User: The target is protein ElaA from Bacillota.

Target sequence: MEWKIKKFNELSPEELYKIIRLRIEVFVIEQNCIYQDCDGKDLNAYHLYLKKDGNVIACLRILNRGVSYDEVSIGRVVVKKDYRGRGIAKEMLRKAINLIENEMKENKIRISAQAYLENFYGSFGFKKVSDVYLEDGIPHVEMLYISESEKRYA

Starting binder: RVFGFPIDLDEEEYSSMLDSEGGQAWLEYLLEQLPDSTDAKDREIYEAIRAFVDSGFTDEADRQALIDAFLAR

All structures and binding changes here come from a computational model, not from measurement. What does R1N+S16L+Y29V do to the binder?

Expert: Predicted affinity falls. Binder position 1 loses its contact with target N32, and L16 rests against target N119 without the hydrogen bonds serine makes. V29 keeps target P139 but gives up I138 and the hydrogen bond to the G137 backbone. The whole binder also shifts, losing target E118 and V132, so the starting binder remains the parent sequence.

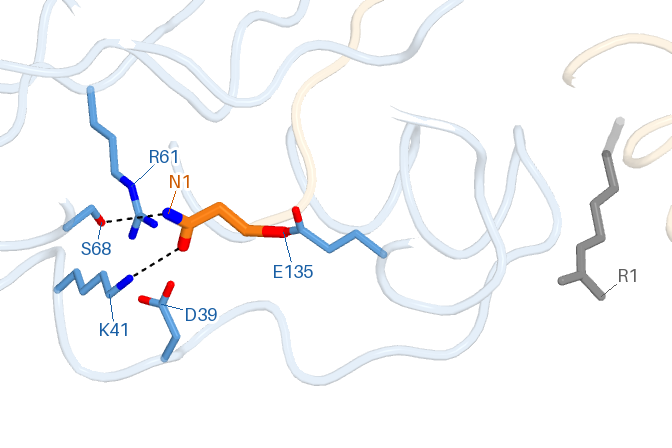
R1N near target D39, K41 and R61, with the old binder overlaid on the new pose, the old side chain gray, the new one orange and target residues blue. Only one of the repeated predictions is pictured each time, with dashes for its possible hydrogen bonds; the text goes by what most predictions agree on, which may be fewer bonds.

User: What about F5Y+S20M+Y29F?

Expert: This variant is predicted to destabilize the complex. Binder Y5 keeps the contacts of F5, and M20 lies more fully against target E118 and N119. F29 still covers target G137, I138 and P139 but has no hydroxyl to donate a hydrogen bond. Elsewhere, backbone hydrogen bonds to target Q31 and N119 and a salt bridge to K128 disappear, which may outweigh the added packing.

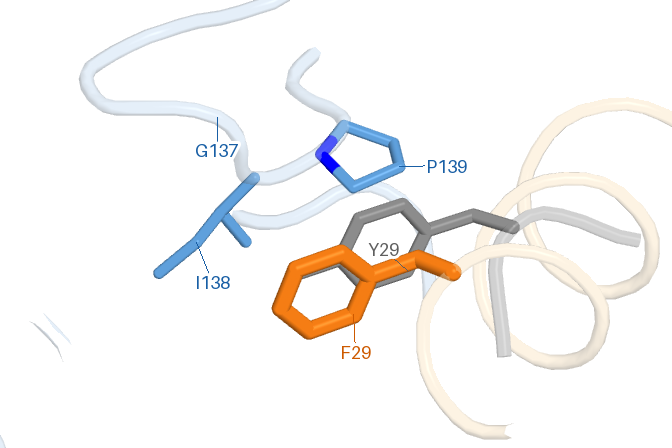
Y29F beside target G137, I138 and P139.

User: How does F5Y+E21K+W26M compare?

Expert: Predicted affinity is much lower. In the binder's second helix, E21K replaces a salt bridge to target K128 with a like charge that only grazes it. Binder Y5 loses the packing against target Y116, while M26 still reaches Y116 and P139. The charge reversal is a plausible cost, though it cannot be separated from the other edits.

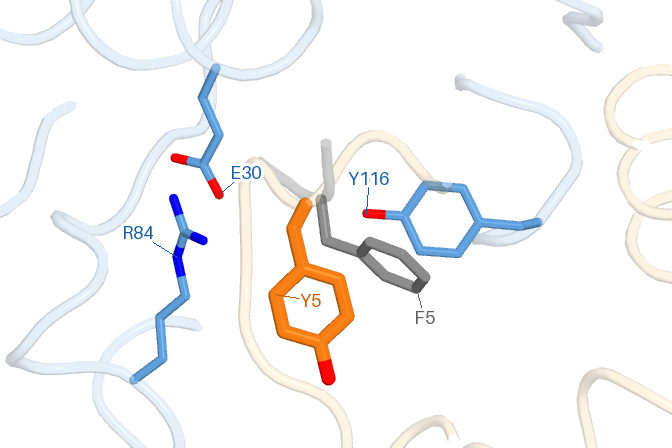
F5Y with target E30, R84 and Y116.

User: And M17T+A25I+W26L?

Expert: Predicted affinity falls sharply. In the parent sequence, M17 and W26 both lean on target Y116, and A25 meets target V132. The variant cannot be placed reliably, so its contacts are unknown. Shrinking two side chains around Y116 while enlarging the one facing V132 may spoil the fit.

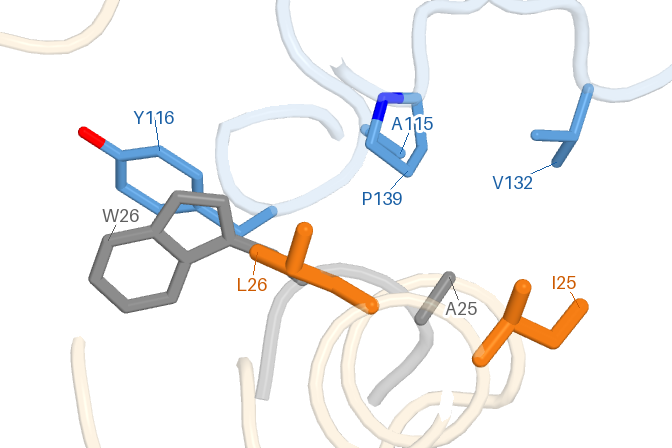
W26L and A25I near target A115, Y116, V132 and P139.

User: What happens with L9Y+M17F+G23E?

Expert: These edits are predicted to destabilize the complex greatly. Binder L9 normally sits against target Y116 and F120, M17 against Y116, and G23 just within reach of A115 and Y116. All three replacements are larger, so crowding around Y116 is a reasonable guess, but the modelled arrangement is too uncertain to confirm it.

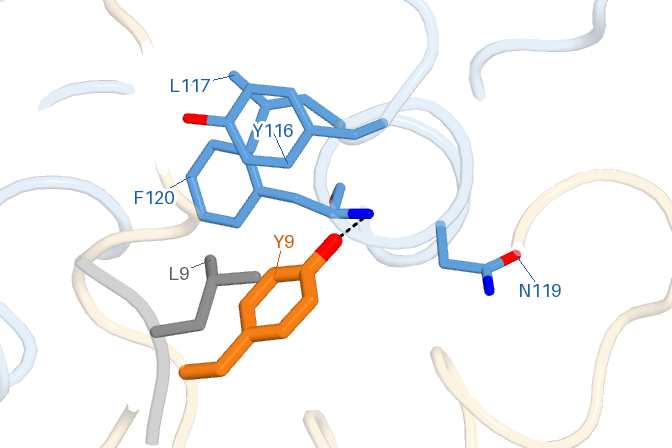
L9Y among target Y116, L117, N119 and F120.

User: How about E13Q+G22R+Y29V?

Expert: Predicted affinity is far lower. Binder E13 forms a salt bridge with target K90, which neutral glutamine cannot do. G22R adds a long side chain where the binder backbone hydrogen bonds to target E118, and Y29V removes the ring lying on target I138 and P139. Any of these could matter, and the variant has no dependable pose to distinguish them.

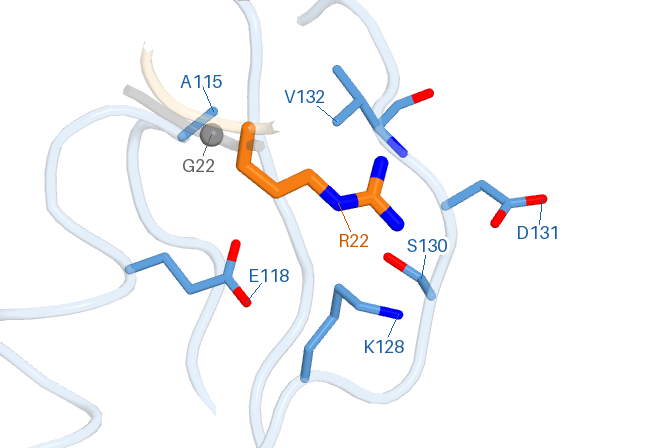
G22R near target A115, E118, K128 and V132.

User: What does L9R+E21N+A25T give?

Expert: A large fall in predicted affinity. The edits put a charge where binder L9 meets target Y116 and F120, remove the charge paired with target K128, and add a polar group facing target V132. Each looks like a poorer chemical match, though that is inferred from the old contacts because the new placement is unresolved.

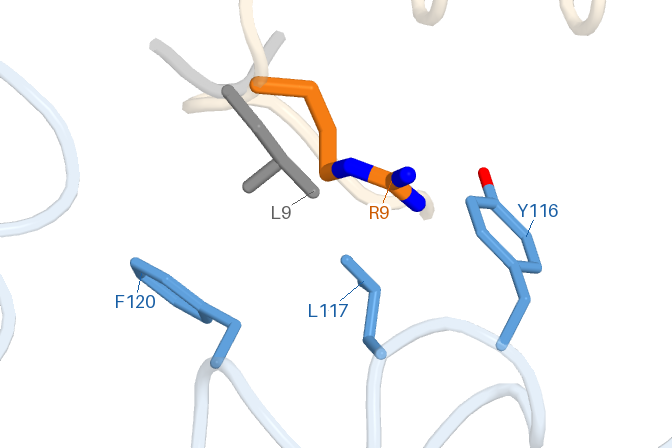
L9R beside target Y116, L117 and F120.

User: And E21Y+G22Y+W26L?

Expert: The variant is predicted to destabilize the complex severely. The binder's second helix loses the acid that pairs with target K128 and the ring that meets Y116 and P139, while gaining bulk at its close approach to target E118. That helix may no longer seat properly, but the model offers no trustworthy new contacts.

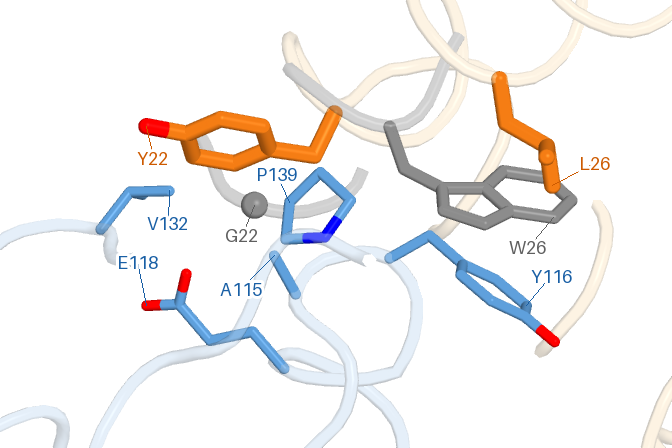
G22Y and W26L with target Y116, E118, V132 and P139.

User: What is the effect of D8E+Y29F+Q64R?

Expert: Predicted affinity is about the same, so the parent sequence stays. Binder E8 keeps target R84 and also reaches G85, while position 64, in the fourth helix, has no lasting contact either way. F29 keeps its ring on target I138 and P139 without the hydrogen bond to G137, which suggests that this bond is dispensable. Binder P6 and I7 lose some packing, against target Q114 and V79 respectively.

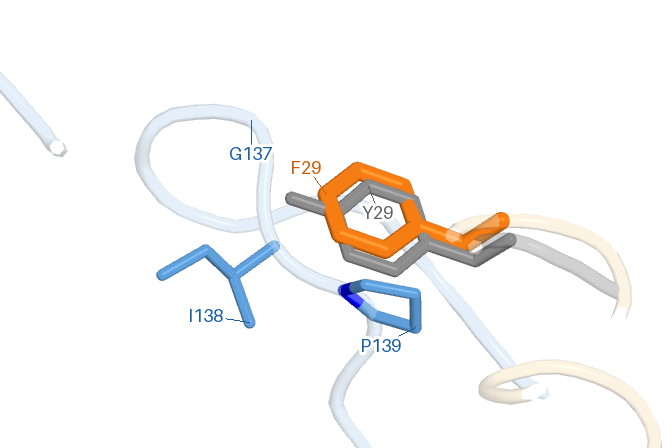
Y29F with target G137, I138 and P139.

User: How does F5Y+L9M+S20A fare?

Expert: Its predicted affinity is lower. Binder Y5 loses both the backbone hydrogen bond to target R84 and the contact with Y116. M9 holds target Y116 but not F120, and binder P6 loses target Q31. A20 settles against target E118, apparently too little to offset a looser N-terminal loop.

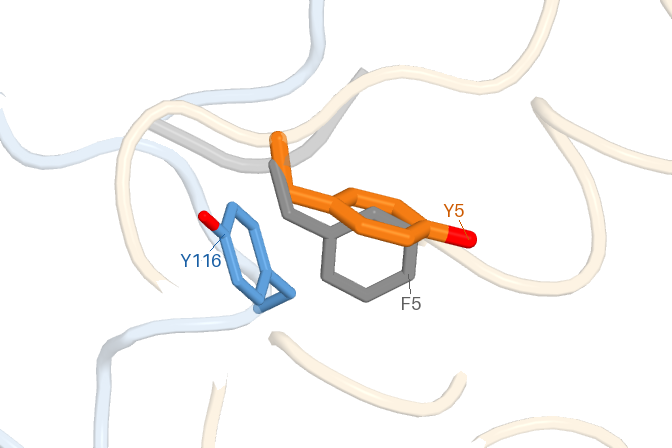
F5Y and target Y116.

User: What about R1G+L9M+Y29R?

Expert: Predicted affinity falls steeply. Binder G1 only brushes target N32, and M9 again misses target F120, hinting that branched leucine fits there better. R29 keeps the hydrogen bond to target G137 but trades I138 for L134. Although binder D8 gains hydrogen bonds to the target backbone at G87 and A89, the neighboring P6 and I7 lose packing against target Q114, V78 and V79.

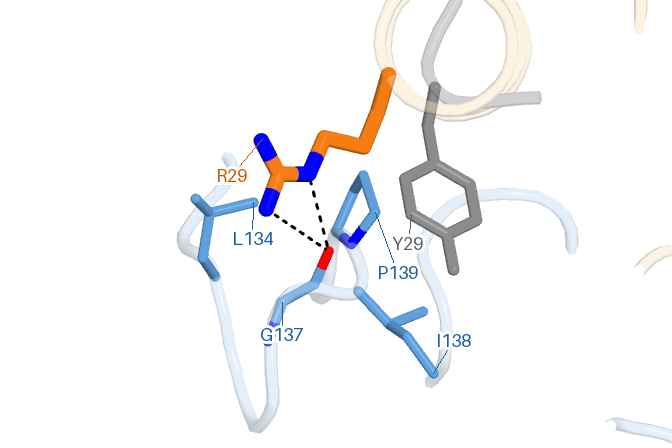
Y29R beside target L134, G137, I138 and P139.

User: And F5I+L9R+E21Q?

Expert: This combination is predicted to destabilize the complex strongly. The binder shifts, with R9 lying against target R84 instead of Y116 and F120, and I5 now meeting target Q31 and hydrogen bonding to Y116 through its backbone. Q21 makes a hydrogen bond to target K128 in place of the salt bridge. Binder P6 loses target F27, Q114 and its backbone pairing with V79, so the cost may come partly from dislodging the loop.

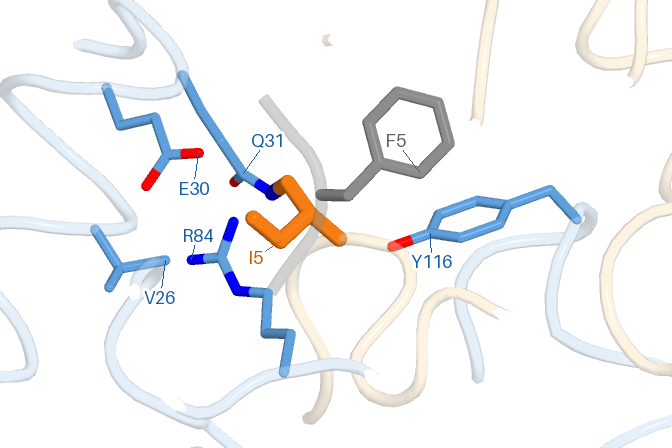
F5I near target Q31, R84 and Y116.

User: What does P6Y+G22W+Y29V do?

Expert: Predicted affinity is much lower. In the parent sequence, P6 nestles among target F27, Q31, Q114 and Y116, and G22 approaches target E118 closely. Large rings may not fit at either site, and valine removes the ring at binder position 29. With the variant's position in doubt, these explanations remain tentative.

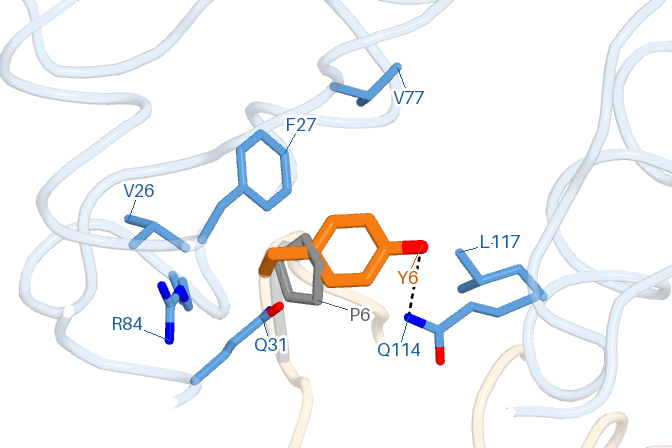
P6Y among target F27, Q31, V77 and Q114.

User: How does P6A+E12A+S15D compare?

Expert: Predicted affinity is essentially unchanged, and the edits are not kept. Binder A6 packs less widely than proline but preserves target F27 and the backbone pairing with V79. It also takes over from binder I7 in hydrogen bonding to target Y116. Positions 12 and 15, in the binder's first helix, make no persistent contact. A small residue that preserves the backbone pairing seems sufficient at position 6.

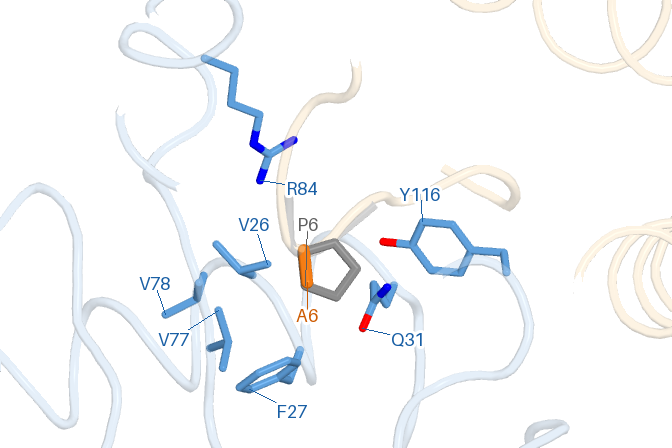
P6A with target F27, Q31, V78 and Y116.

User: What about P6F+G23M+W26I?

Expert: Predicted affinity falls a long way. The edits add bulk in the pocket around binder P6 and where G23 skims target A115 and Y116, and they remove the W26 ring from Y116. Steric crowding is plausible, but no reliable bound structure emerges to show it.

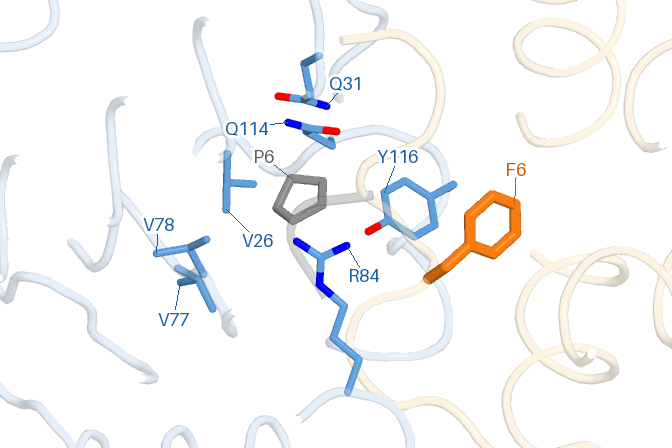
P6F, with the variant overlaid on the earlier design's pose, near target Q31, V78, Q114 and Y116.

User: And W26F+Y29F+Q33K?

Expert: Predicted affinity rises, and this variant becomes the parent sequence. Binder F26 keeps target Y116 but releases P139, while F29 still covers I138 and P139 without the hydrogen bond to G137. Position 33, further along the same helix, has no stable contact before or after. Both phenylalanines preserve aromatic packing, but the contacts do not explain the gain, and no single edit can be credited.

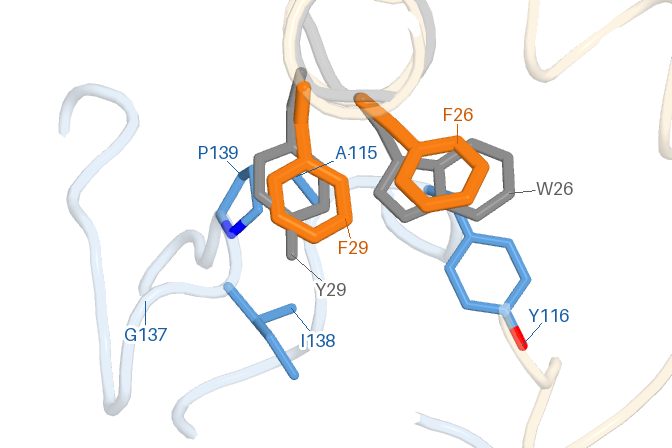
Y29F and W26F beside target Y116, G137, I138 and P139.

User: What does R1L+F5G+F26M do to that parent sequence?

Expert: It is predicted to destabilize the complex. Binder R1 here hydrogen bonds to the backbone of target I29 and touches N32, and leucine does neither. G5 loses the packing against target Y116 and the backbone hydrogen bond to R84. M26 reaches both target Y116 and P139, so the contact losses lie mainly in the loop, although losing the ring at position 26 may also count.

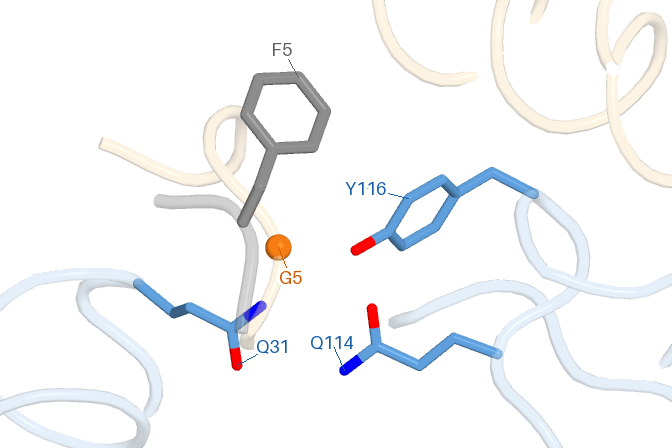
F5G near target Q31, Q114 and Y116.

User: How does V2P+D8Q+S15D fare?

Expert: Predicted affinity is much higher, and these edits are carried forward. Binder Q8 touches target G85 as well as R84, P2 only skims target E30 and K81, and D15 stays out of the interface. Nearby, binder D10 gains a salt bridge to target K90, R1 rests against target I29, and I7 exchanges target V78 and V79 for V77.

Proline may stiffen the loop in a useful shape, but no edit is isolated. S15D and a G85 contact from position 8 each appear in an earlier variant with unchanged predicted affinity, so neither is an obvious explanation alone.

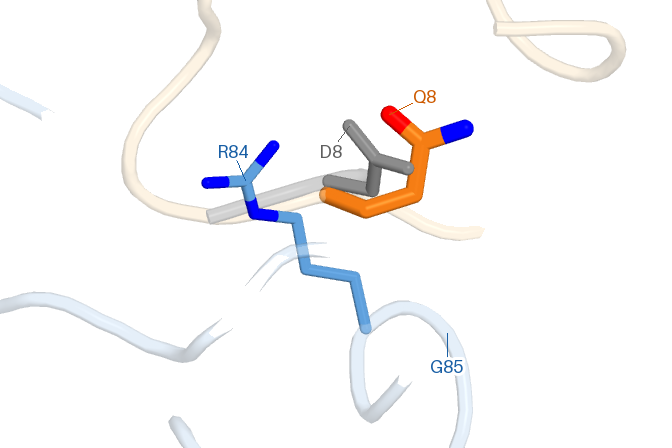
D8Q beside target R84 and G85.

User: Which design is best overall?

Expert: The one carrying V2P+D8Q+S15D+W26F+Y29F+Q33K. Its predicted affinity is far higher than the starting binder's, and its interface is modelled with confidence.

Final sequence: RPFGFPIQLDEEEYDSMLDSEGGQAFLEFLLEKLPDSTDAKDREIYEAIRAFVDSGFTDEADRQALIDAFLAR

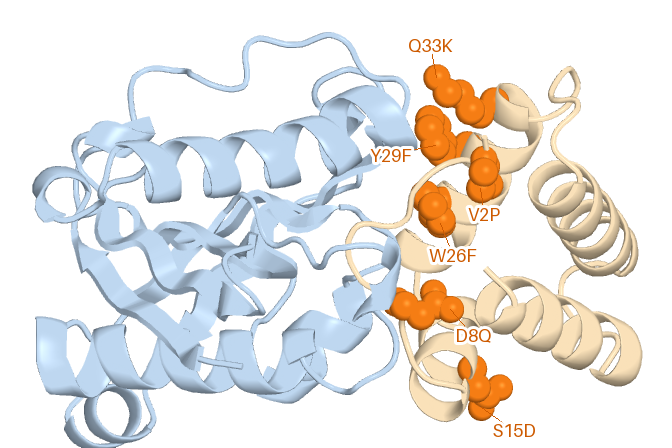
The whole final complex, with the target pale blue, the binder pale orange and side chains that differ from the start as orange spheres.

User: What does this target want from a binder?

Expert: The predictions favor a hydrophobic cluster around target Y116, built from binder F5, P6, L9, M17 and F26, with I7 and L9 also covering target F120. The loop is held by backbone hydrogen bonds from binder G4 to target E30 and Q31, F5 to R84, and P6 to V79. They favor phenylalanine at binder position 5, a compact proline or alanine at 6 and leucine at 9. P2 and Q8 belong to the best loop, though their separate effects are unknown.

Along the helices, they favor small residues at binder positions 22, 23 and 25, and aromatic rings at 26 and 29, the latter lying on target I138 and P139 with no apparent need for a hydroxyl. Polar contacts complete the interface: binder D10 and E13 pair with target K90, binder E21 pairs with target K128, and binder S16 hydrogen bonds to target N119.

Because every variant combines edits, the things to avoid are inferred from patterns. In the binder, the predictions disfavor bulk at positions 6, 22 and 23, a charge at 9, removal of the acid at 21, and non-aromatic replacements at 5, 26 or 29.